User: The target is an EVE domain-containing protein from an unclassified Candidatus Bathyarchaeota archaeon: MFPAGYILRIKHREWVQQVFDSMSYYTSIYRKWATGQIIIFAHKTDKGDSFIGFGIIGTTREFADLSEEEKRLCEQHGWKTAIDLTFMKKFSKPLPVKETFLAETLRRGKFLHGLALDDSQIRELLSQAGE

The starting design is a 79-residue minibinder: NKFIDRQIKKKYPDGDTALIKDIFVETLTSFADFLQKNGLPVSPDSFDPLKDWFKDNGFSVADDETTFALLIILILLLN

Where does it sit?

Advisor: Its second helix and the preceding loop lie against target Thr35, Gly36, Ile38, Ile56 and the helix bearing Arg123. Its strand pairs with the target strand from Thr86 to Lys90. All structures and outcomes here are computed predictions, not measurements. Each design is compared with the parent, the best design so far.

User: Binder loop residue Asp14 touches target Ala34 and shares a backbone hydrogen bond with Thr35. Would Asp14Asn hurt binding?

Advisor: No, the prediction shows no real effect, so the parent stays. Asparagine keeps both contacts, which apparently need no charge.

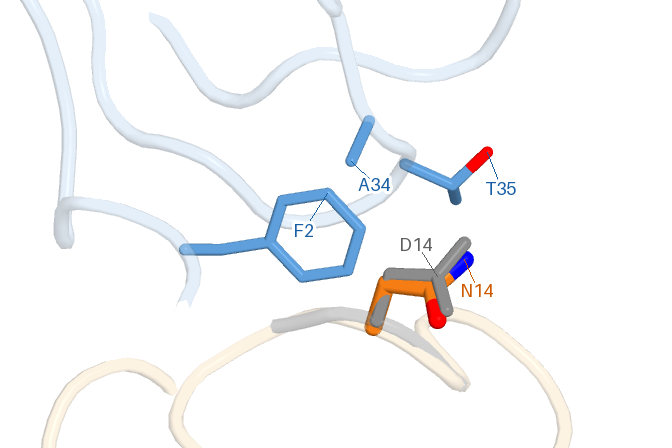
Asp14Asn, with the old side chain gray, the new one orange, and target Phe2, Ala34 and Thr35 blue. Each close-up shows one of several predicted models, with close polar atoms joined by dashes; the text goes by what most predictions agree on, which may be fewer bonds.

User: Leu19, in the binder's second helix, rests against target Ile38, Ile122 and Arg123. How does Leu19Lys stack up against the parent?

Advisor: Far behind it in predicted binding. Lysine keeps only target Ile122 and adds a salt bridge to Asp119, which probably cannot repay the lost hydrophobic packing.

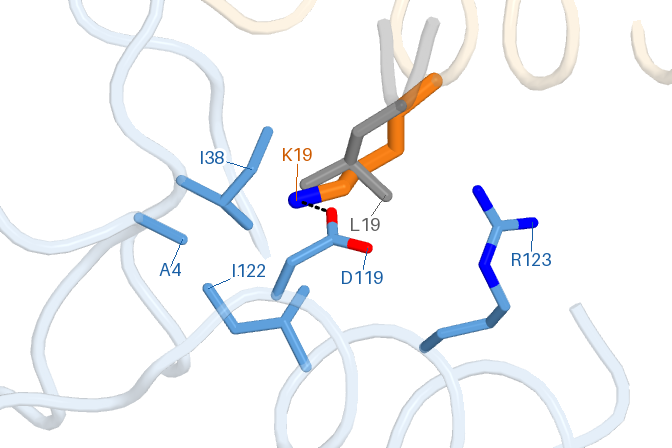
Leu19Lys with target Ile38, Asp119, Ile122 and Arg123.

User: In the binder's loop, Tyr12 touches target Thr35, Gly36 and Ile56 and hydrogen-bonds to Thr86, while Asp16 sits near target Asp119. Binder strand residue Phe59 contacts target Phe87 and Lys89. Which way does binding move with Tyr12Phe, Asp16Ser and Phe59Tyr together?

Advisor: Sharply upward in the prediction, making this design the parent. Phe12 keeps target Gly36 and Ile56, Ser16 hydrogen-bonds to target Asp119, and Tyr59 retains both neighbors. Binder Phe54 also reaches target Phe87. Relieving repulsion between the aspartates may help, but no substitution can be credited alone.

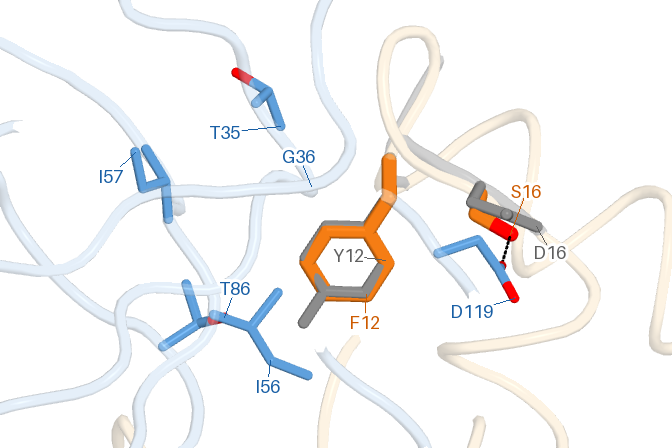
Tyr12Phe and Asp16Ser with target Gly36, Ile56, Thr86 and Asp119.

User: Glu26, in the binder's second helix, grazes target Glu131. What does Glu26Arg do to the interaction?

Advisor: Nothing notable is predicted, and the parent stays. Arginine contacts target Glu131 and hydrogen-bonds to its backbone, but that chain end may be too mobile to offer much.

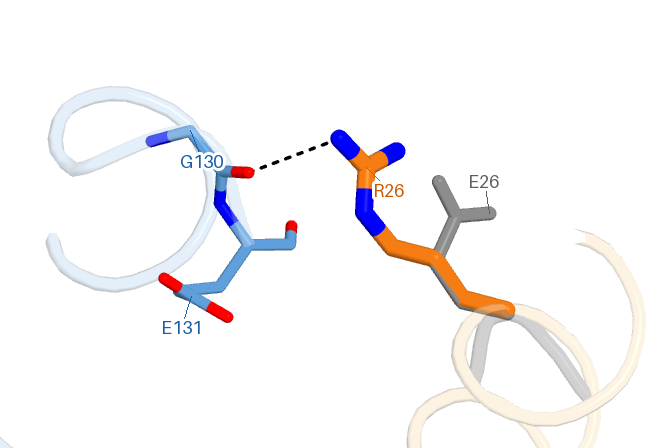
Glu26Arg with target Gly130 and Glu131.

User: Binder strand residue Ser60 touches target Met23 and Met88 and hydrogen-bonds to the backbones of Phe20 and Met88. Would Ser60Leu hurt?

Advisor: Yes, it's predicted to hurt. Leucine touches all three but loses the bond to target Phe20, suggesting that the hydroxyl is worth more than added bulk.

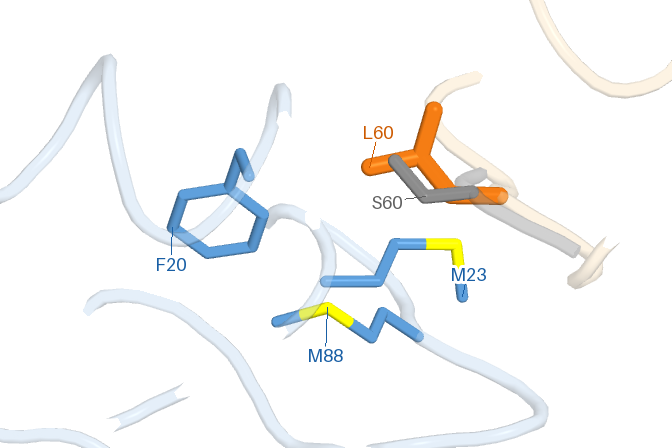
Ser60Leu with target Phe20, Met23 and Met88.

User: Ala18, in the binder's second helix, just brushes target Arg123. How does Ala18Leu compare with the parent?

Advisor: Behind it in modelled binding. Leucine makes the same glancing contact, so the contacts don't explain the decline.

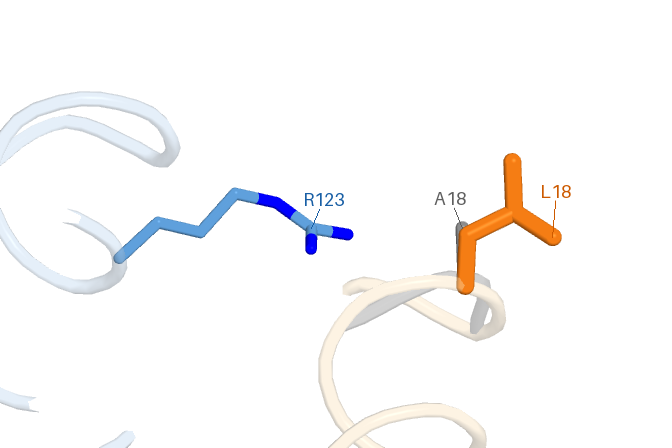
Ala18Leu with target Arg123.

User: Binder strand residue Val61 leans on target Phe87. In which direction does Val61Ile shift binding?

Advisor: Downward, by prediction. Isoleucine still meets target Phe87, but binder Phe54 no longer does. The extra carbon may disturb the fit around that ring.

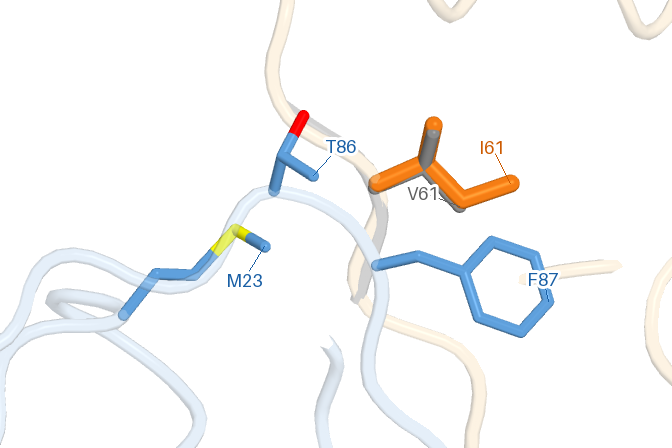
Val61Ile with target Met23, Thr86 and Phe87.

User: Gly58, just before the binder's strand, shares a backbone hydrogen bond with target Lys90. What does Gly58Trp do?

Advisor: It is expected to loosen the interaction greatly, and the binder cannot be placed reliably. The loop may need glycine's small size or backbone freedom.

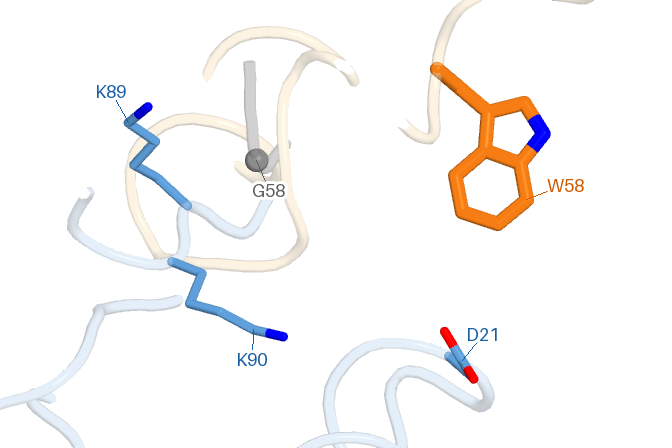
Gly58Trp laid onto the parent's pose, with target Asp21, Lys89 and Lys90.

User: Ala62, just after the binder's strand, touches target Thr86 and pairs with its backbone. Would Ala62Lys hurt?

Advisor: No, it's predicted to help, and this design becomes the parent. Lysine keeps those contacts and reaches target Met23, plausibly using its long hydrocarbon stem. Binder Ala18 also gains a backbone hydrogen bond to target Arg123, and binder Glu65 meets target Thr86.

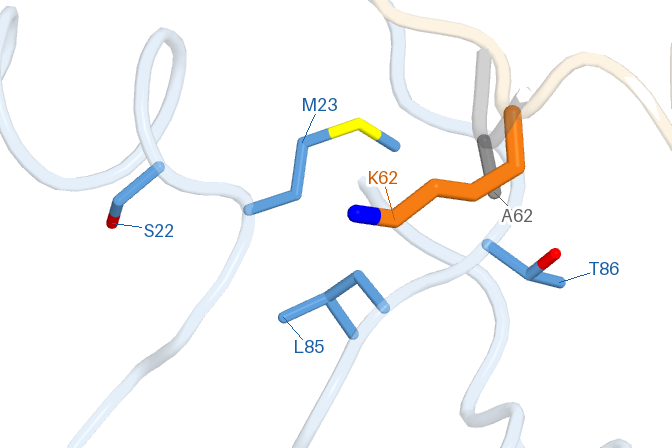
Ala62Lys with target Ser22, Met23, Leu85 and Thr86.

User: Binder Leu19 still lies against target Ile38, Ile122 and Arg123. How does Leu19Ala stack up?

Advisor: Far behind the parent in computed binding. Alanine retains only target Arg123 and seems too short to cover the two isoleucines.

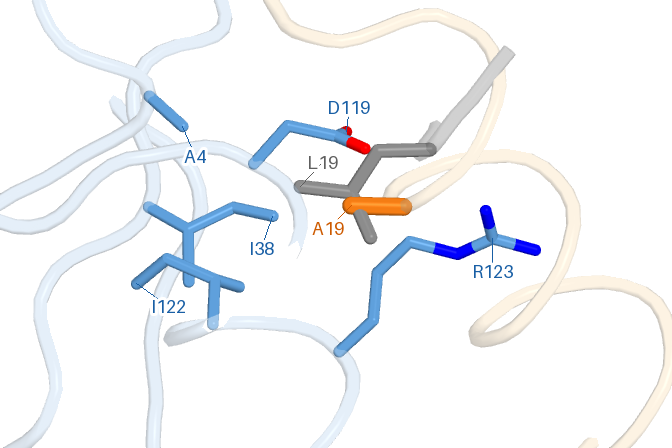
Leu19Ala with target Ile38, Ile122 and Arg123.

User: Binder Phe12 covers target Gly36 and Ile56. Which way does Phe12Leu move binding?

Advisor: Steeply downward in the prediction. Leucine loses target Ile56, and binder Gly15 loses its backbone bond to target Thr35. The aromatic ring probably helps seat the whole loop.

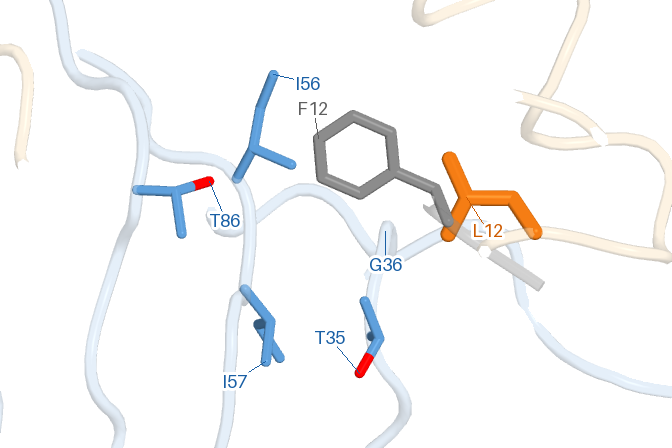
Phe12Leu with target Thr35, Gly36 and Ile56.

User: Binder Ala18 has its backbone bond to target Arg123, binder Leu19 covers the adjacent hydrophobic patch, and binder Asp22 forms a salt bridge with that arginine. What do Ala18Gly, Leu19Met and Asp22Asn do together?

Advisor: They are predicted to loosen the interaction severely. Gly18 and Asn22 have no stable partners, and Met19 meets target Met1 instead. The helix appears displaced, though the blame cannot be divided among the substitutions.

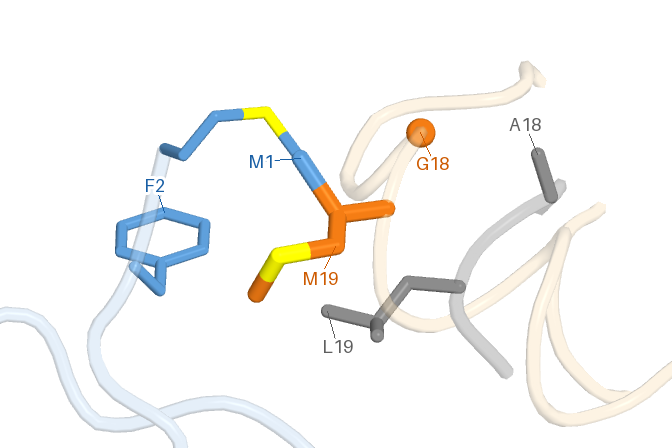
Leu19Met and Ala18Gly with target Met1 and Phe2, the parent laid onto the new pose.

User: Would Leu19Gln hurt, given that binder leucine's contacts with target Ile38, Ile122 and Arg123?

Advisor: Yes, it's predicted to hurt badly, and no dependable arrangement of the complex emerges. A polar amide presumably suits this hydrophobic patch poorly.

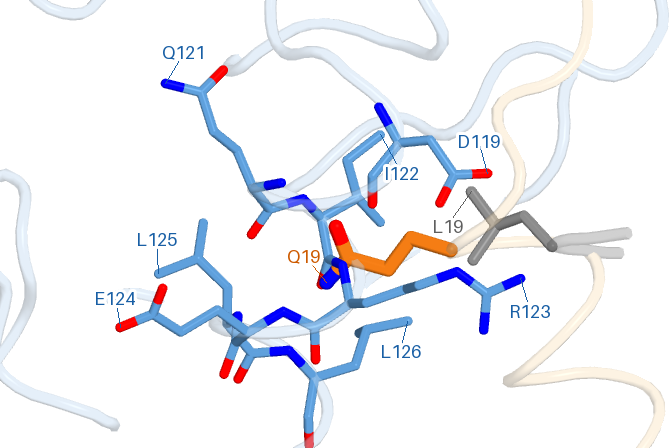
Leu19Gln laid onto the parent's pose, with target Asp119, Ile122, Arg123 and Leu126.

User: Glu65, in the binder's fourth helix, rests on target Thr86. How does Glu65Asn compare?

Advisor: Far behind the parent in predicted binding. Asparagine makes no lasting contact, and binder Phe54 loses target Phe87. Both losses may leave this edge of the interface less supported.

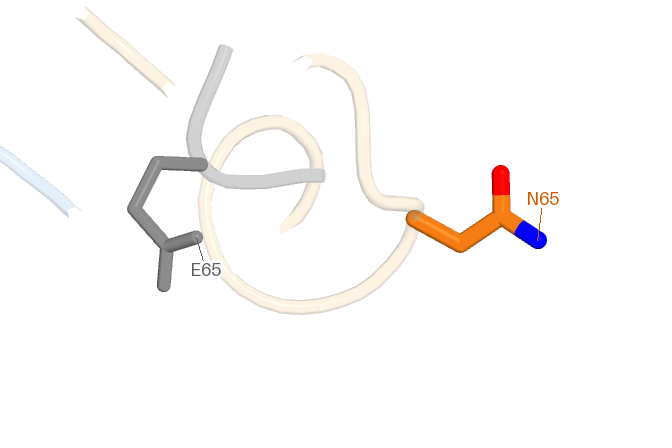
Glu65Asn, the parent laid onto the new pose, with no target residue near enough to draw.

User: Binder Glu26 only skims target Glu131. In which direction does Glu26Gln take binding?

Advisor: Downward, as modelled. Glutamine touches target Glu131 and bonds to its backbone, as arginine does without penalty in the earlier parent, so these contacts don't explain the drop.

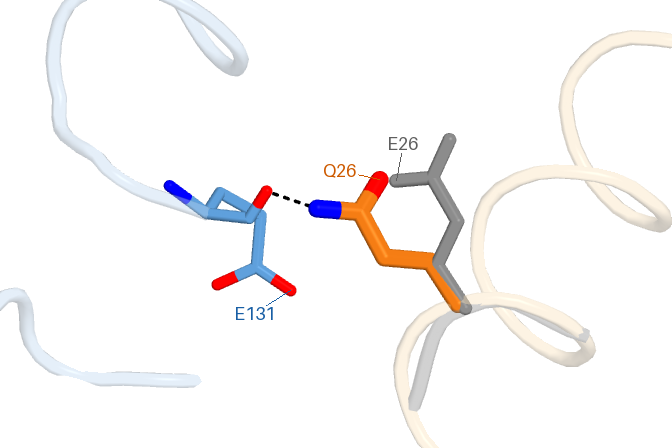
Glu26Gln with target Glu131.

User: Binder loop residue Pro13 grazes target Thr35, binder Leu19 contacts target Ile38, Ile122 and Arg123, and binder Val61 meets target Phe87. What do Pro13Ser, Leu19Ile and Val61Ser do together?

Advisor: They are expected to loosen the interaction greatly. Ser13 bonds to the target Thr35 backbone and Ile19 adds target Asp119 to leucine's contacts, but Ser61 hardly reaches target Phe87, and binder Gly15 loses its backbone bond. Poorer packing and a shifted loop could both contribute, with no single substitution isolated.

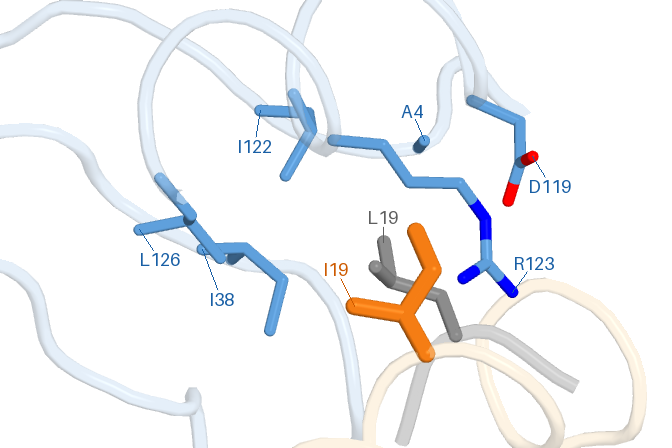
Leu19Ile with target Ile38, Asp119, Ile122 and Arg123.

User: Binder Glu65 still touches target Thr86. Would Glu65Thr hurt?

Advisor: No, it's predicted to help, and this design becomes the parent. Threonine hydrogen-bonds to target Thr86 and touches Phe87. Its paired hydroxyl and methyl likely suit this mixed surface better than glutamate or asparagine does.

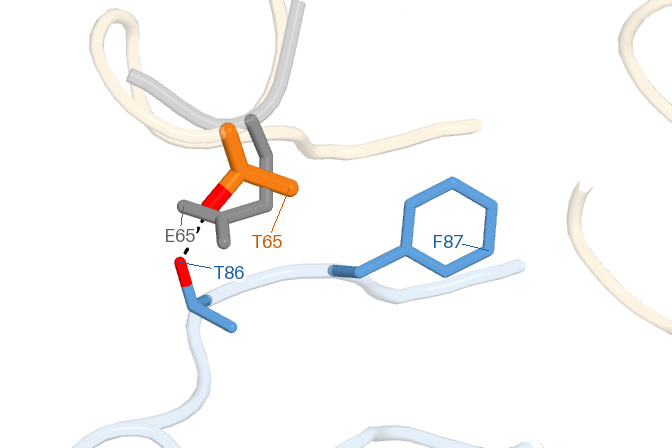
Glu65Thr with target Thr86 and Phe87.

User: Phe54, in the binder's third helix, lies against target Phe87. How does Phe54Ile stack up?

Advisor: Far behind the parent in computed binding. Isoleucine has no consistent target contact, probably because it lacks the ring's reach.

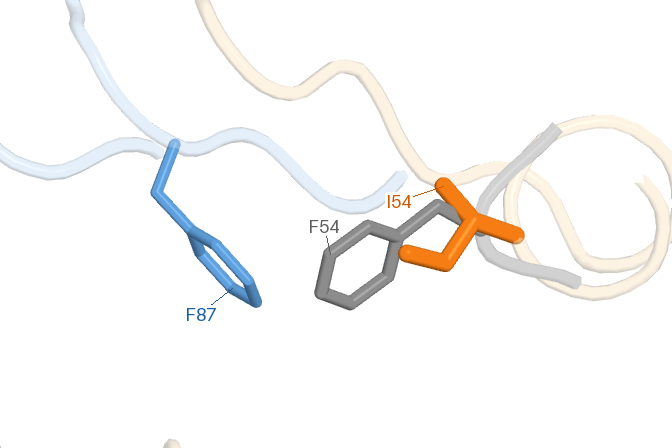
Binder Phe54Ile with target Phe87.

User: Which design is best overall?

Advisor: The one carrying Tyr12Phe, Asp16Ser, Phe59Tyr, Ala62Lys and Glu65Thr. Its interface is confidently modelled, and it is predicted to bind far better than the start.

Its sequence is: NKFIDRQIKKKFPDGSTALIKDIFVETLTSFADFLQKNGLPVSPDSFDPLKDWFKDNGYSVKDDTTTFALLIILILLLN

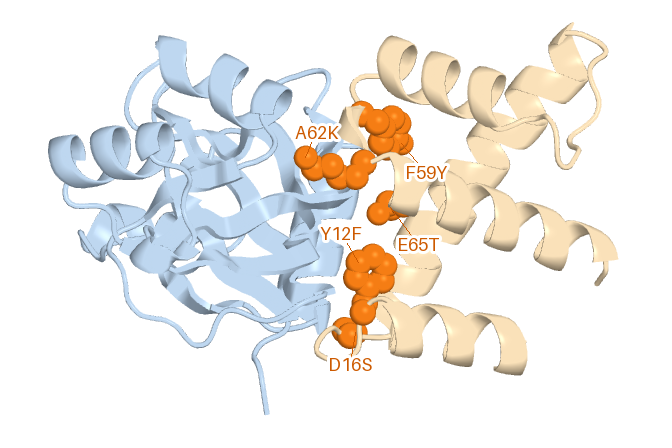
The final complex, with the target pale blue, the binder pale orange and the substituted side chains as orange spheres.

User: What does this target want from a binder?

Advisor: The predictions favor hydrophobic anchors: binder Leu19 against target Ile122 and Arg123, an aromatic ring at binder position 12 over target Gly36 and Ile56, and binder Phe54 and Val61 around target Phe87.

Along the paired strand, they favor glycine at binder position 58, serine's hydroxyl at 60, lysine's reach at 62 and threonine at 65. Binder Ser16 and Asp22 offer polar partners to target Asp119 and Arg123, though neither is tested alone.

They disfavor small, polar or charged replacements for binder Leu19, aliphatic replacements for the rings at 12 and 54, added bulk at 18, 58, 60 or 61, and amides at 26 or 65. Extra contacts with the target's terminal Glu131 bring no predicted gain.